# Substitutions in a minibinder against dTDP-4-dehydrorhamnose 3,5-epimerase

Target epimerase: MIDGVQVKQLKVIPDERGRLMEILRCDEEIFQKFGQVYMTTTYPHVVKAWHFHKLQDDHIACVKGMLKLVLADFREGSSTHGQVDEFFLGDYNPIMVKVPRGLYHGWKCISEEEALVVNIPTEPYNKENPDEHRVDPHNNSIPYQWERKDG

Starting binder: SRAEELLERIRRVLERIDRRKEAGEPVEEDKEEFKRLLREFYEAIRRDLRDKAEAYQLLDWLGDLAHRYGLDPELREEVRRVIERAFKVIAAR

This is the structural model for those sequences.
């Protein structure tokens, strides 16, 4: 697993009215700092990649649908430099992934329903100087293909 | 894996359906073959495929195939159900 990446198993508590799932608590070892919490969606089979942040760590969960989250480590001096990790998360595998700053990351909705993604970064969004850096998902030097080649 | 082989066969049937629809040819027999292959694919996931990551990757591929080829509502619902059932089976392990 890429250095500094952490996976938290999310406990789902059902009752006759629905279910409860805690995502992140400020009294957990995985927690470092609260910046903001936001929800974003991804339509089936849509790819949102590649992003990286210089200042914030991310805590990514999928609370509806299924998501393929992919991390690529090109951090200078990393012991896992060049490593690519895949995580499959959502309704049928409820996990949260902590994504350290500097990692390329992206995701794809792999369910036939819209994926609802909750992210809890360690920094608030800064409109005047956004900490958001991007690389094209399909035209880059990252050794990962979002679609399988069909021969 | 058997599941991977079945997906390649599914891809070929989907290509044939797409081509025949464009040519105005009947596709009912091809649709029945597609449904049969979907059932076989589900069983290969359920019975034989132990690697969760590989199973998720094959479900990802099936979803892409269904999206790439213009499926009618009946076949799209069949794919949706198979993917959902497969996710449940993987989760139960």
């Amino acid at each position: 697993m890429i250095d500094g990446v952490q996976v938290k198993q999310l406990k789902v508590i059902p009752d006759e009215r629905g279910r409860l799932m805690e995502i992140l608590r400020c009294d957990e070892e995985i927690f470092q700092k609260f910046g903001q919490v936001y929800m974003t969606t991804t339509y089936p089979h849509v790819v949102k990649a590649w992003h990286f942040h210089k200042l914030q760590d991310d805590h990514i969960a999928c609370v509806k649908g299924m998501l393929k989250l992919v991390l690529a480590d090109f951090r200078e001096g990393s012991s896992t430099h060049g490593q690519v990790d895949e995580f499959f998360l959502g309704d049928y595998n409820p996990i949260m992934v902590k994504v350290p700053r500097g990692l390329y990351h992206g995701w794809k909705c792999i369910s036939e329903e819209e994926a609802l993604v909750v992210n809890i970064p360690t920094e608030p969004y800064n409109k005047e100087n956004p900490d958001e850096h991007r690389v094209d998902p399909h035209n880059n030097s990252i050794p990962y293909q979002w679609e399988r080649k069909d021969g | 894996s058997r599941a991977e082989e079945l997906l390649e066969r599914i891809r070929r049937v989907l290509e044939r359906i797409d081509r025949r629809k464009e040519a105005g040819e009947p596709v009912e027999e091809d649709k029945e073959e597609f449904k049969r292959l979907l059932r076989e694919f589900y069983e290969a996931i359920r019975r034989d495929l132990r690697d969760k990551a590989e199973a998720y990757q094959l479900l990802d591929w099936l979803g892409d195939l269904a999206h790439r080829y213009g499926l009618d509502p009946e076949l799209r619902e069949e794919v949706r159900r198979v993917i959902e059932r497969a996710f449940k089976v993987i989760a139960a392990r």

The target site combines a hydrophobic patch (M66, F88, Y92, I110) with polar and charged residues, including H45, K68, E86, K108, E112, R148 and D150. The 93-residue binder meets it mainly with helices 3 and 4.

All structures here are modeled, so every effect on binding is a prediction rather than a measurement. Each design alters the baseline, the best binder so far, and residues belong to the binder unless assigned to the target.

## E4K + D60E + I83V

Is this variant predicted to improve on the baseline?

Result: No, it is a large step backward, with no reliable bound structure. In the baseline, E4 forms a salt bridge with target R148, D60 pairs with target K68 and K108, and I83 rests against target E112. Charge reversal at 4, a longer acid at 60 or a smaller side chain at 83 could each contribute.

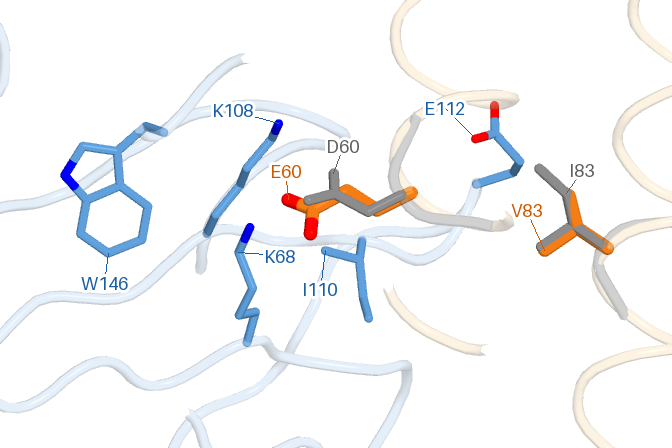
D60E and I83V overlaid on the baseline pose near target K68, K108, I110 and E112, with old side chains gray, new ones orange and target residues blue. Dashes in these pictures mark polar contacts in a single prediction; the text counts only contacts that most of the models share.

## E4V + D60F + K88E

How would you characterize the predicted binding of this design?

Result: Severely impaired, and the model cannot place the binder with confidence. Valine and phenylalanine cannot make the salt bridges of E4 and D60, while K88E changes a neighbor of target Y92. A ring at 60 plausibly leaves the target lysines without their countercharge.

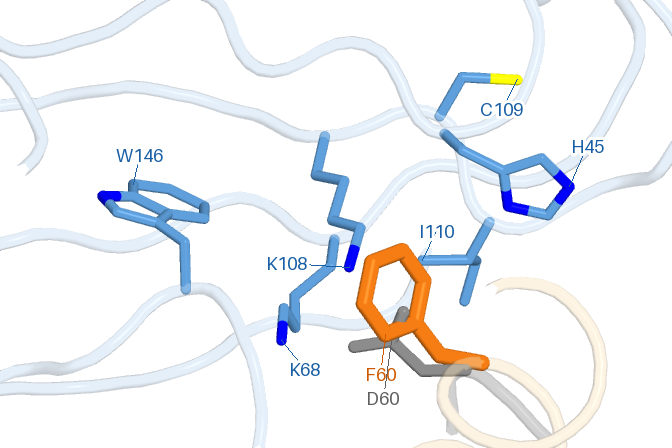
D60F overlaid on the baseline pose near target K68, K108 and I110.

## G63A + R80F + F87D

Say we engineer these into the binder: is the prediction a gain, a loss or no real change?

Result: A large loss, leaving no dependable pose. G63 only grazes target H45 and E112, and R80 lies against that same glutamate. F87 nestles among target M66, Y92 and I110, where burying an aspartate's charge would likely be costly.

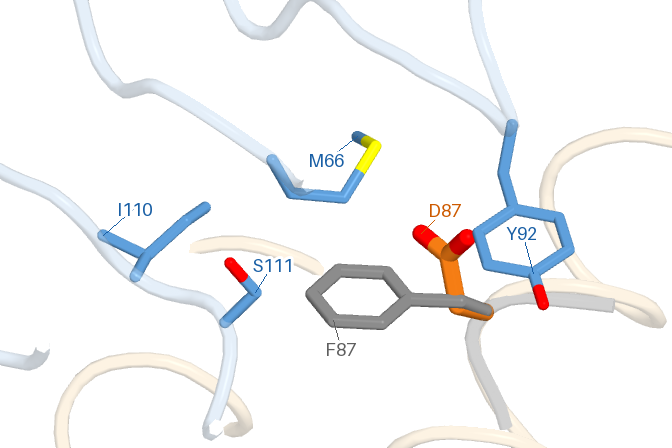
F87D overlaid on the baseline pose near target M66, Y92 and I110.

## A53L + F87M + K88Q

In which direction do these substitutions push predicted binding?

Result: Sharply downward, with the binder's placement uncertain. Methionine keeps position 87 hydrophobic but lacks a flat, rigid ring, so shape may matter. However, A53L also adds bulk beside target F88, and K88Q alters a contact with target Y92.

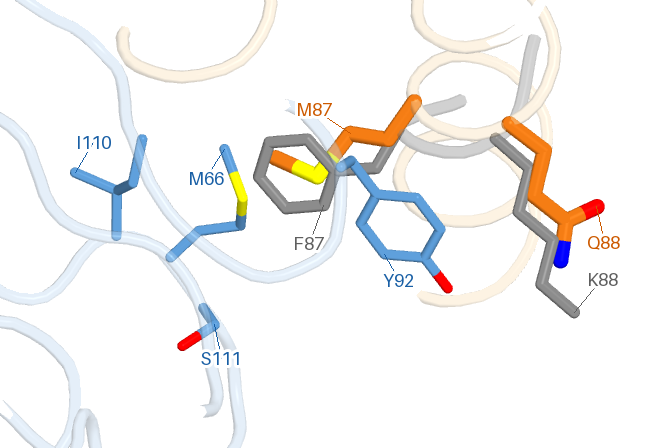
F87M and K88Q near target M66, Y92 and I110.

## A53L + R68S + F87P

Is this design expected to bind better than the baseline?

Result: No, far worse, and no convincing complex emerges. A53 and R68 have only glancing contacts, the former with target F88 and the latter with target R148 and D150. Proline at 87 removes the packed ring and probably distorts helix 4, since it cannot donate a backbone hydrogen bond.

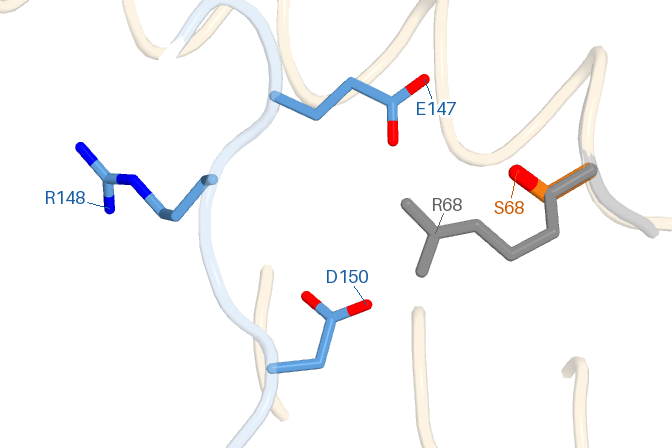
R68S overlaid on the baseline pose near target E147, R148 and D150.

## Q57D + P73G + F87E

What is the computed binding outcome here?

Result: Greatly impaired binding, without a settled pose. Q57 hydrogen-bonds to target E86, which an aspartate could repel, and F87E brings charge into the hydrophobic patch. P73 has no lasting target contact, though glycine could loosen the start of helix 4.

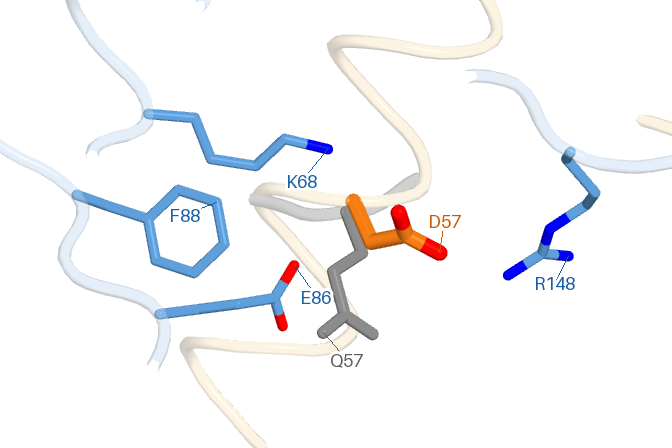
Q57D overlaid on the baseline pose near target K68, E86 and F88.

## Q57K + D60I + F87V

Should we expect a gain, a loss or no real change in binding?

Result: A heavy loss, with no trustworthy docking. Lysine at 57 might pair with target E86, but it arrives near target K68 just as D60I removes that lysine's acidic partner. Valine at 87 is probably too short to fill the ring's space.

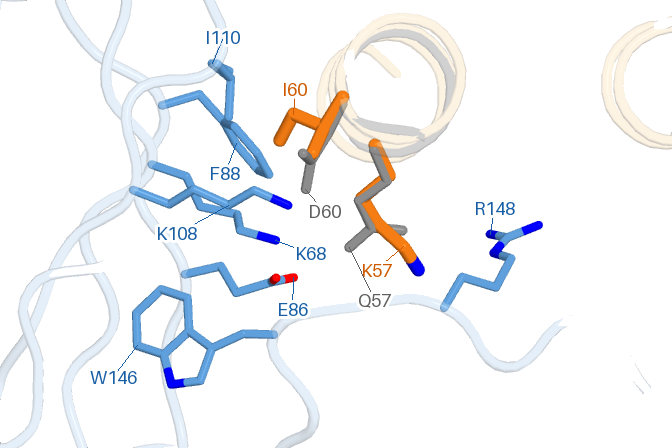
D60I and Q57K overlaid on the baseline pose near target K68, E86, F88 and K108.

## D60Y + R68Y + A91R

Which way does modeled binding move with this combination?

Result: Far downward, and the pose becomes uncertain. Tyrosine cannot replace the charge D60 offers target K68 and K108. R68Y changes a peripheral contact, while A91R puts a long, charged side chain where a methyl group meets target Y92.

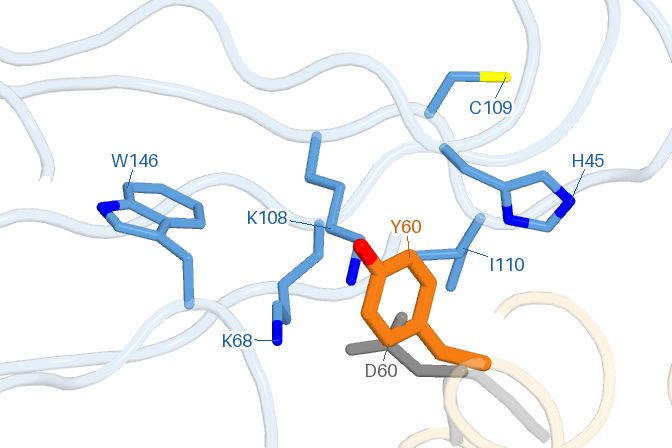
D60Y overlaid on the baseline pose near target K68, K108 and I110.

## R11P + Y56R + F87A

Does the prediction put this variant ahead of the baseline?

Result: No, far behind, with no credible bound arrangement. Y56 covers target M66 and F88, and F87 covers the adjoining surface, so the design strips aromatic packing from the patch. R11 merely brushes target D150, but proline there may disrupt helix 1.

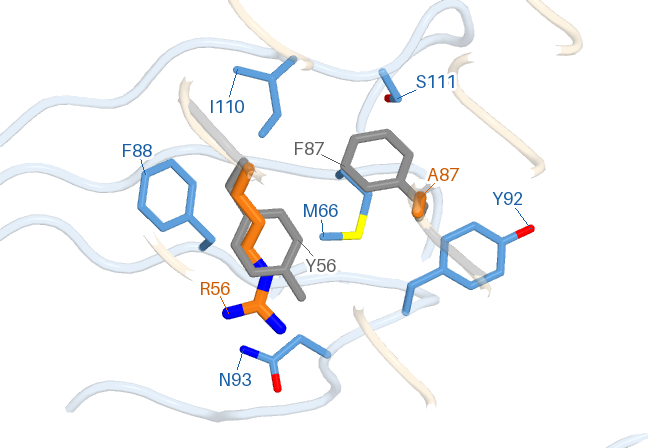
F87A and Y56R overlaid on the baseline pose near target M66, F88, Y92 and I110.

## A53G + D64L + A91L

How does this design's predicted binding compare?

Result: It is badly impaired, and the model finds no firm placement. Leucine at 64 gives up the salt bridge to target K108. Glycine at 53 may destabilize helix 3, and leucine at 91 may crowd target Y92.

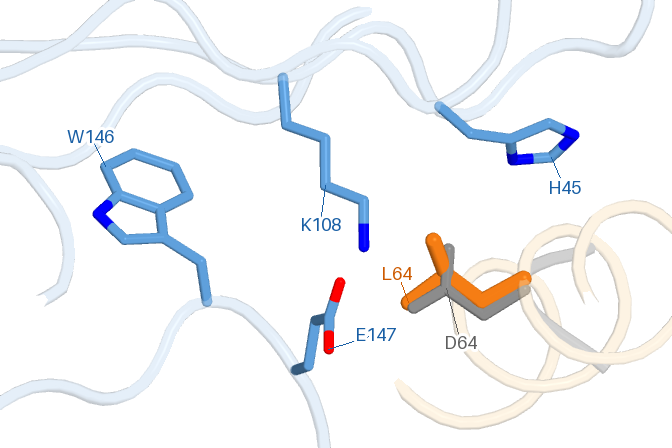
D64L overlaid on the baseline pose near target H45, K108 and W146.

## D64N + K88R + A91E

Suppose we make these substitutions: does modeled binding gain, lose or hold?

Result: It loses greatly, and the complex is poorly defined. Asparagine is about the size of D64 but neutral, suggesting that charge matters opposite target K108. Yet K88 and A91 both touch target Y92, so their replacements could equally be responsible.

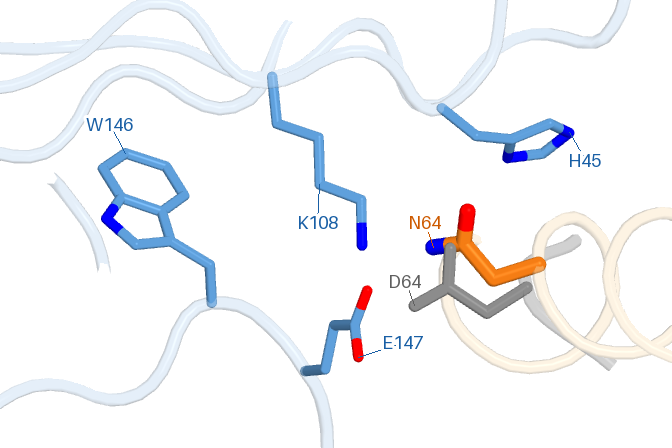
D64N overlaid on the baseline pose near target H45, K108 and W146.

## K21R + Y56F + R68K

Where do these substitutions take predicted binding?

Result: Upward, and this design becomes the baseline. F56 keeps the packing against target M66 and F88 and adds target N93; shedding the hydroxyl may suit this largely nonpolar surface. Binder K68 forms a salt bridge with target D150, which arginine only skimmed. Position 21 stays clear of the target.

Elsewhere, A53 settles against target F88, F87 reaches target S111, and Q57 switches its hydrogen bond from target E86 to target K68. The E4 bridge to target R148 disappears, so it seems dispensable. No single substitution can be credited.

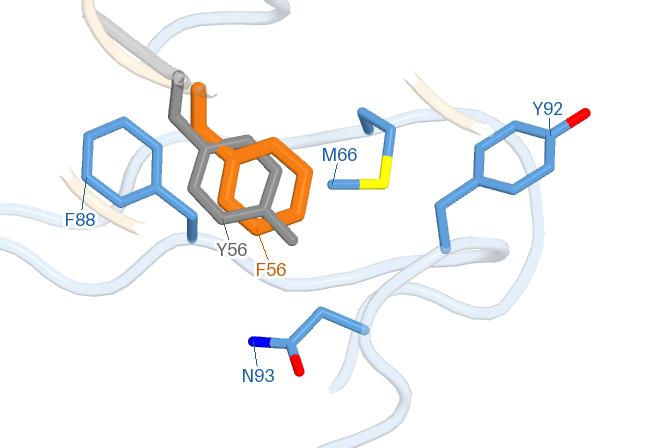
Y56F near target M66, F88, Y92 and N93.

## F34L + L49N + G70D

Is this variant a predicted improvement over the new baseline?

Result: No, it is a step backward. F34 in helix 2 and loop residues L49 and G70 make no stable target contact, nor do their replacements. D60 loses its packing against target K108, but the contacts offer little explanation. An indirect effect through the binder's fold is possible.

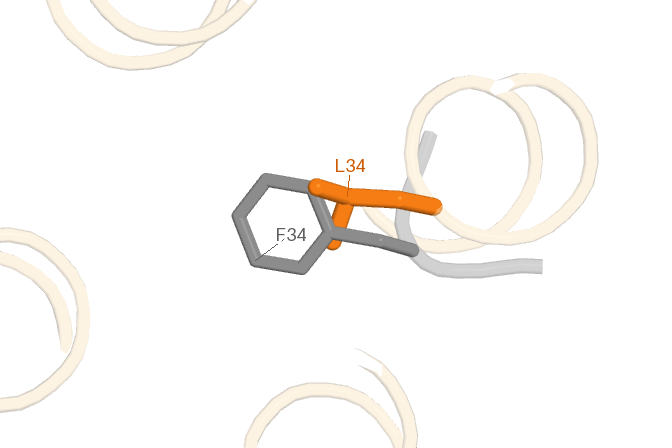
F34L, with no target residue close enough to be drawn.

## L49N + G70D + D72P

How would you describe the computed outcome for binding?

Result: Improved binding, and all three substitutions carry into the baseline. These loop positions stay off the target before and after, so contacts do not explain the gain. Proline may stiffen the turn into helix 4. Since the previous design shares L49N + G70D, the difference lies in keeping F34, adding P72, or both.

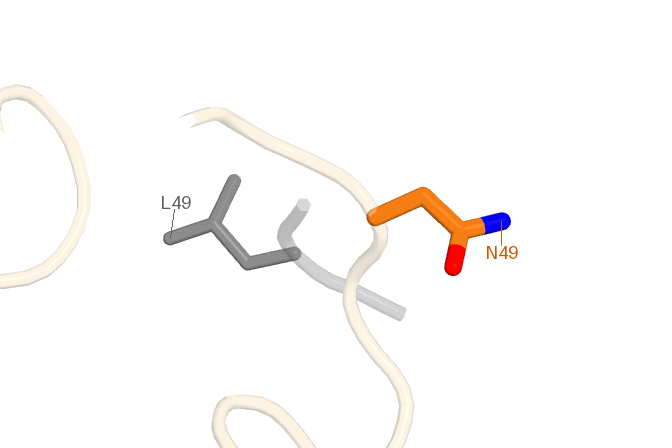
L49N, with no target residue close enough to be drawn.

## F56Y + H67S + K68Y

With these built in, is the forecast a gain, a loss or no real change?

Result: A large loss, with no reliable pose. In this baseline F56 touches target M66, F88, Y92 and N93, H67 leans on target H45, and binder K68 only grazes target D150. The starting binder docks with tyrosine at 56, so suspicion falls more on the smaller serine at 67 or the ring at 68.

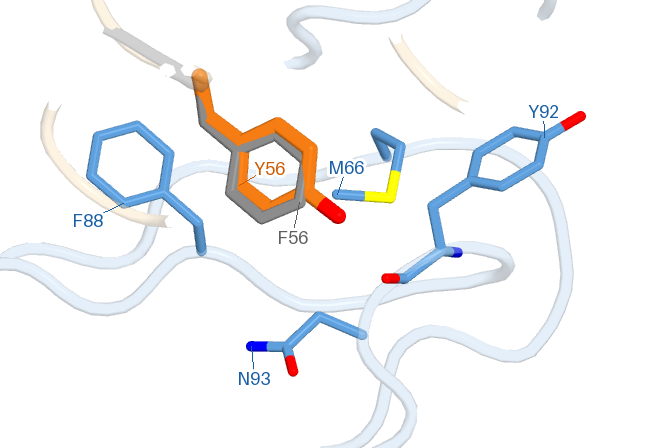
F56Y overlaid on the baseline pose near target M66, F88, Y92 and N93.

## R11L + R80H + I83K

In which direction is binding expected to shift?

Result: Nowhere; it stays about level, and the baseline stands. L11 sits more closely against target D150, and H80 preserves the contact with target E112. K83 keeps its own packing on that glutamate, adding a salt bridge to it and a hydrogen bond to the backbone of target I110.

W61 gains contacts with target D150 and G151, while Q57 swaps target K68 for target E86. However, D60 loses packing on target K108, and D64 loses a hydrogen bond to target H45. The gains and losses may cancel.

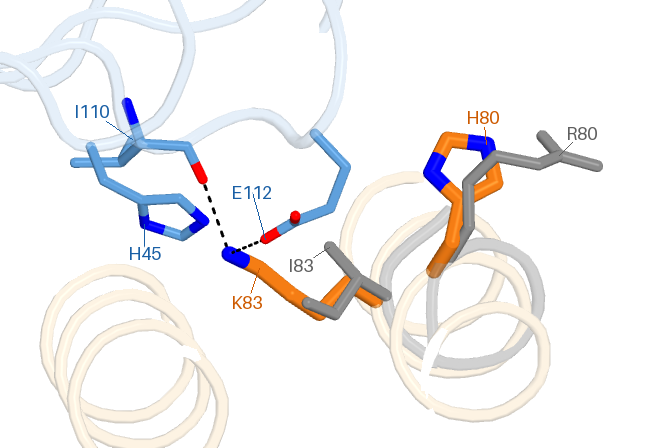
I83K and R80H near target H45, I110 and E112.

## E84D + F87A + A91V

Is this design modeled to beat the baseline?

Result: No, it falls far short and lacks a convincing pose. All three original residues touch target Y92. Aspartate may be too short for the hydrogen bond E84 makes, alanine removes the ring at 87, and branched valine may fit poorly at 91.

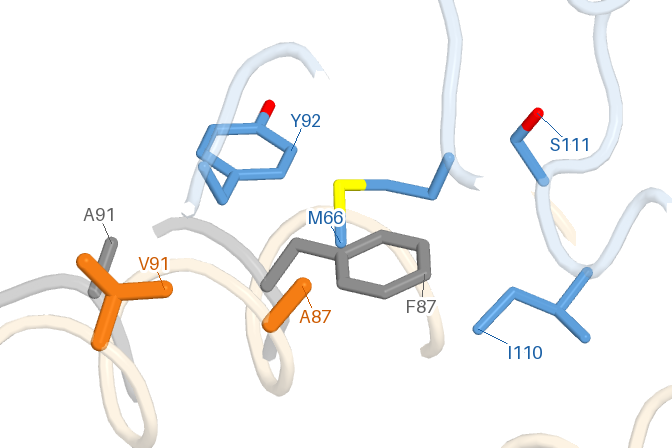
F87A and A91V near target M66, Y92 and I110.

## L7I + R11L + F56H

What becomes of predicted binding in this variant?

Result: It is strongly impaired, with the binder's position unresolved. L7 and R11 only skim target R148 and D150, respectively, and R11L is tolerated alongside R80H + I83K. That points toward the smaller, more polar histidine against target M66 and F88, although L7I cannot be excluded.

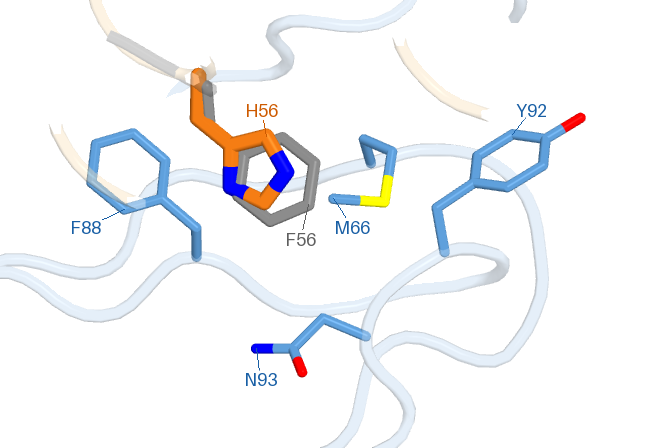
F56H overlaid on the baseline pose near target M66, F88, Y92 and N93.

## What the target wants from a binder

The best design carries K21R + L49N + Y56F + R68K + G70D + D72P. It is predicted to bind far better than the start, with a confidently modeled interface.

Final binder: SRAEELLERIRRVLERIDRRREAGEPVEEDKEEFKRLLREFYEAIRRDNRDKAEAFQLLDWLGDLAHKYDLPPELREEVRRVIERAFKVIAAR

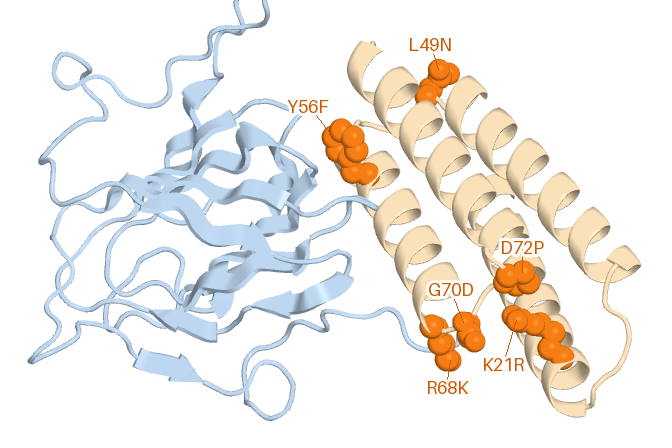
The final complex, with the target pale blue, the binder pale orange and side chains that differ from the start shown as orange spheres.

Because substitutions always come in groups, these preferences are inferences. The predictions favor phenylalanines at binder positions 56 and 87, covering target M66, F88, Y92 and I110; tyrosine is also workable at 56. They favor aspartates at 60 and 64, with D60 pairing with target K68 and K108, and D64 with target K108 and H45.

Around that center, they favor small alanines at 53 and 91, Q57 hydrogen-bonding to target K68, and E84 and K88 against target Y92. W61 meets target R148, and H67 meets target H45. Positions 80 and 83, beside target E112, appear more tolerant, and noncontacting loops are worth varying.

The predictions argue against replacing F87, D60 or D64, even conservatively, and against enlarging A91: every design that does so fares far worse. They also disfavor charged or strongly polar side chains at 56 and proline in the middle of a helix.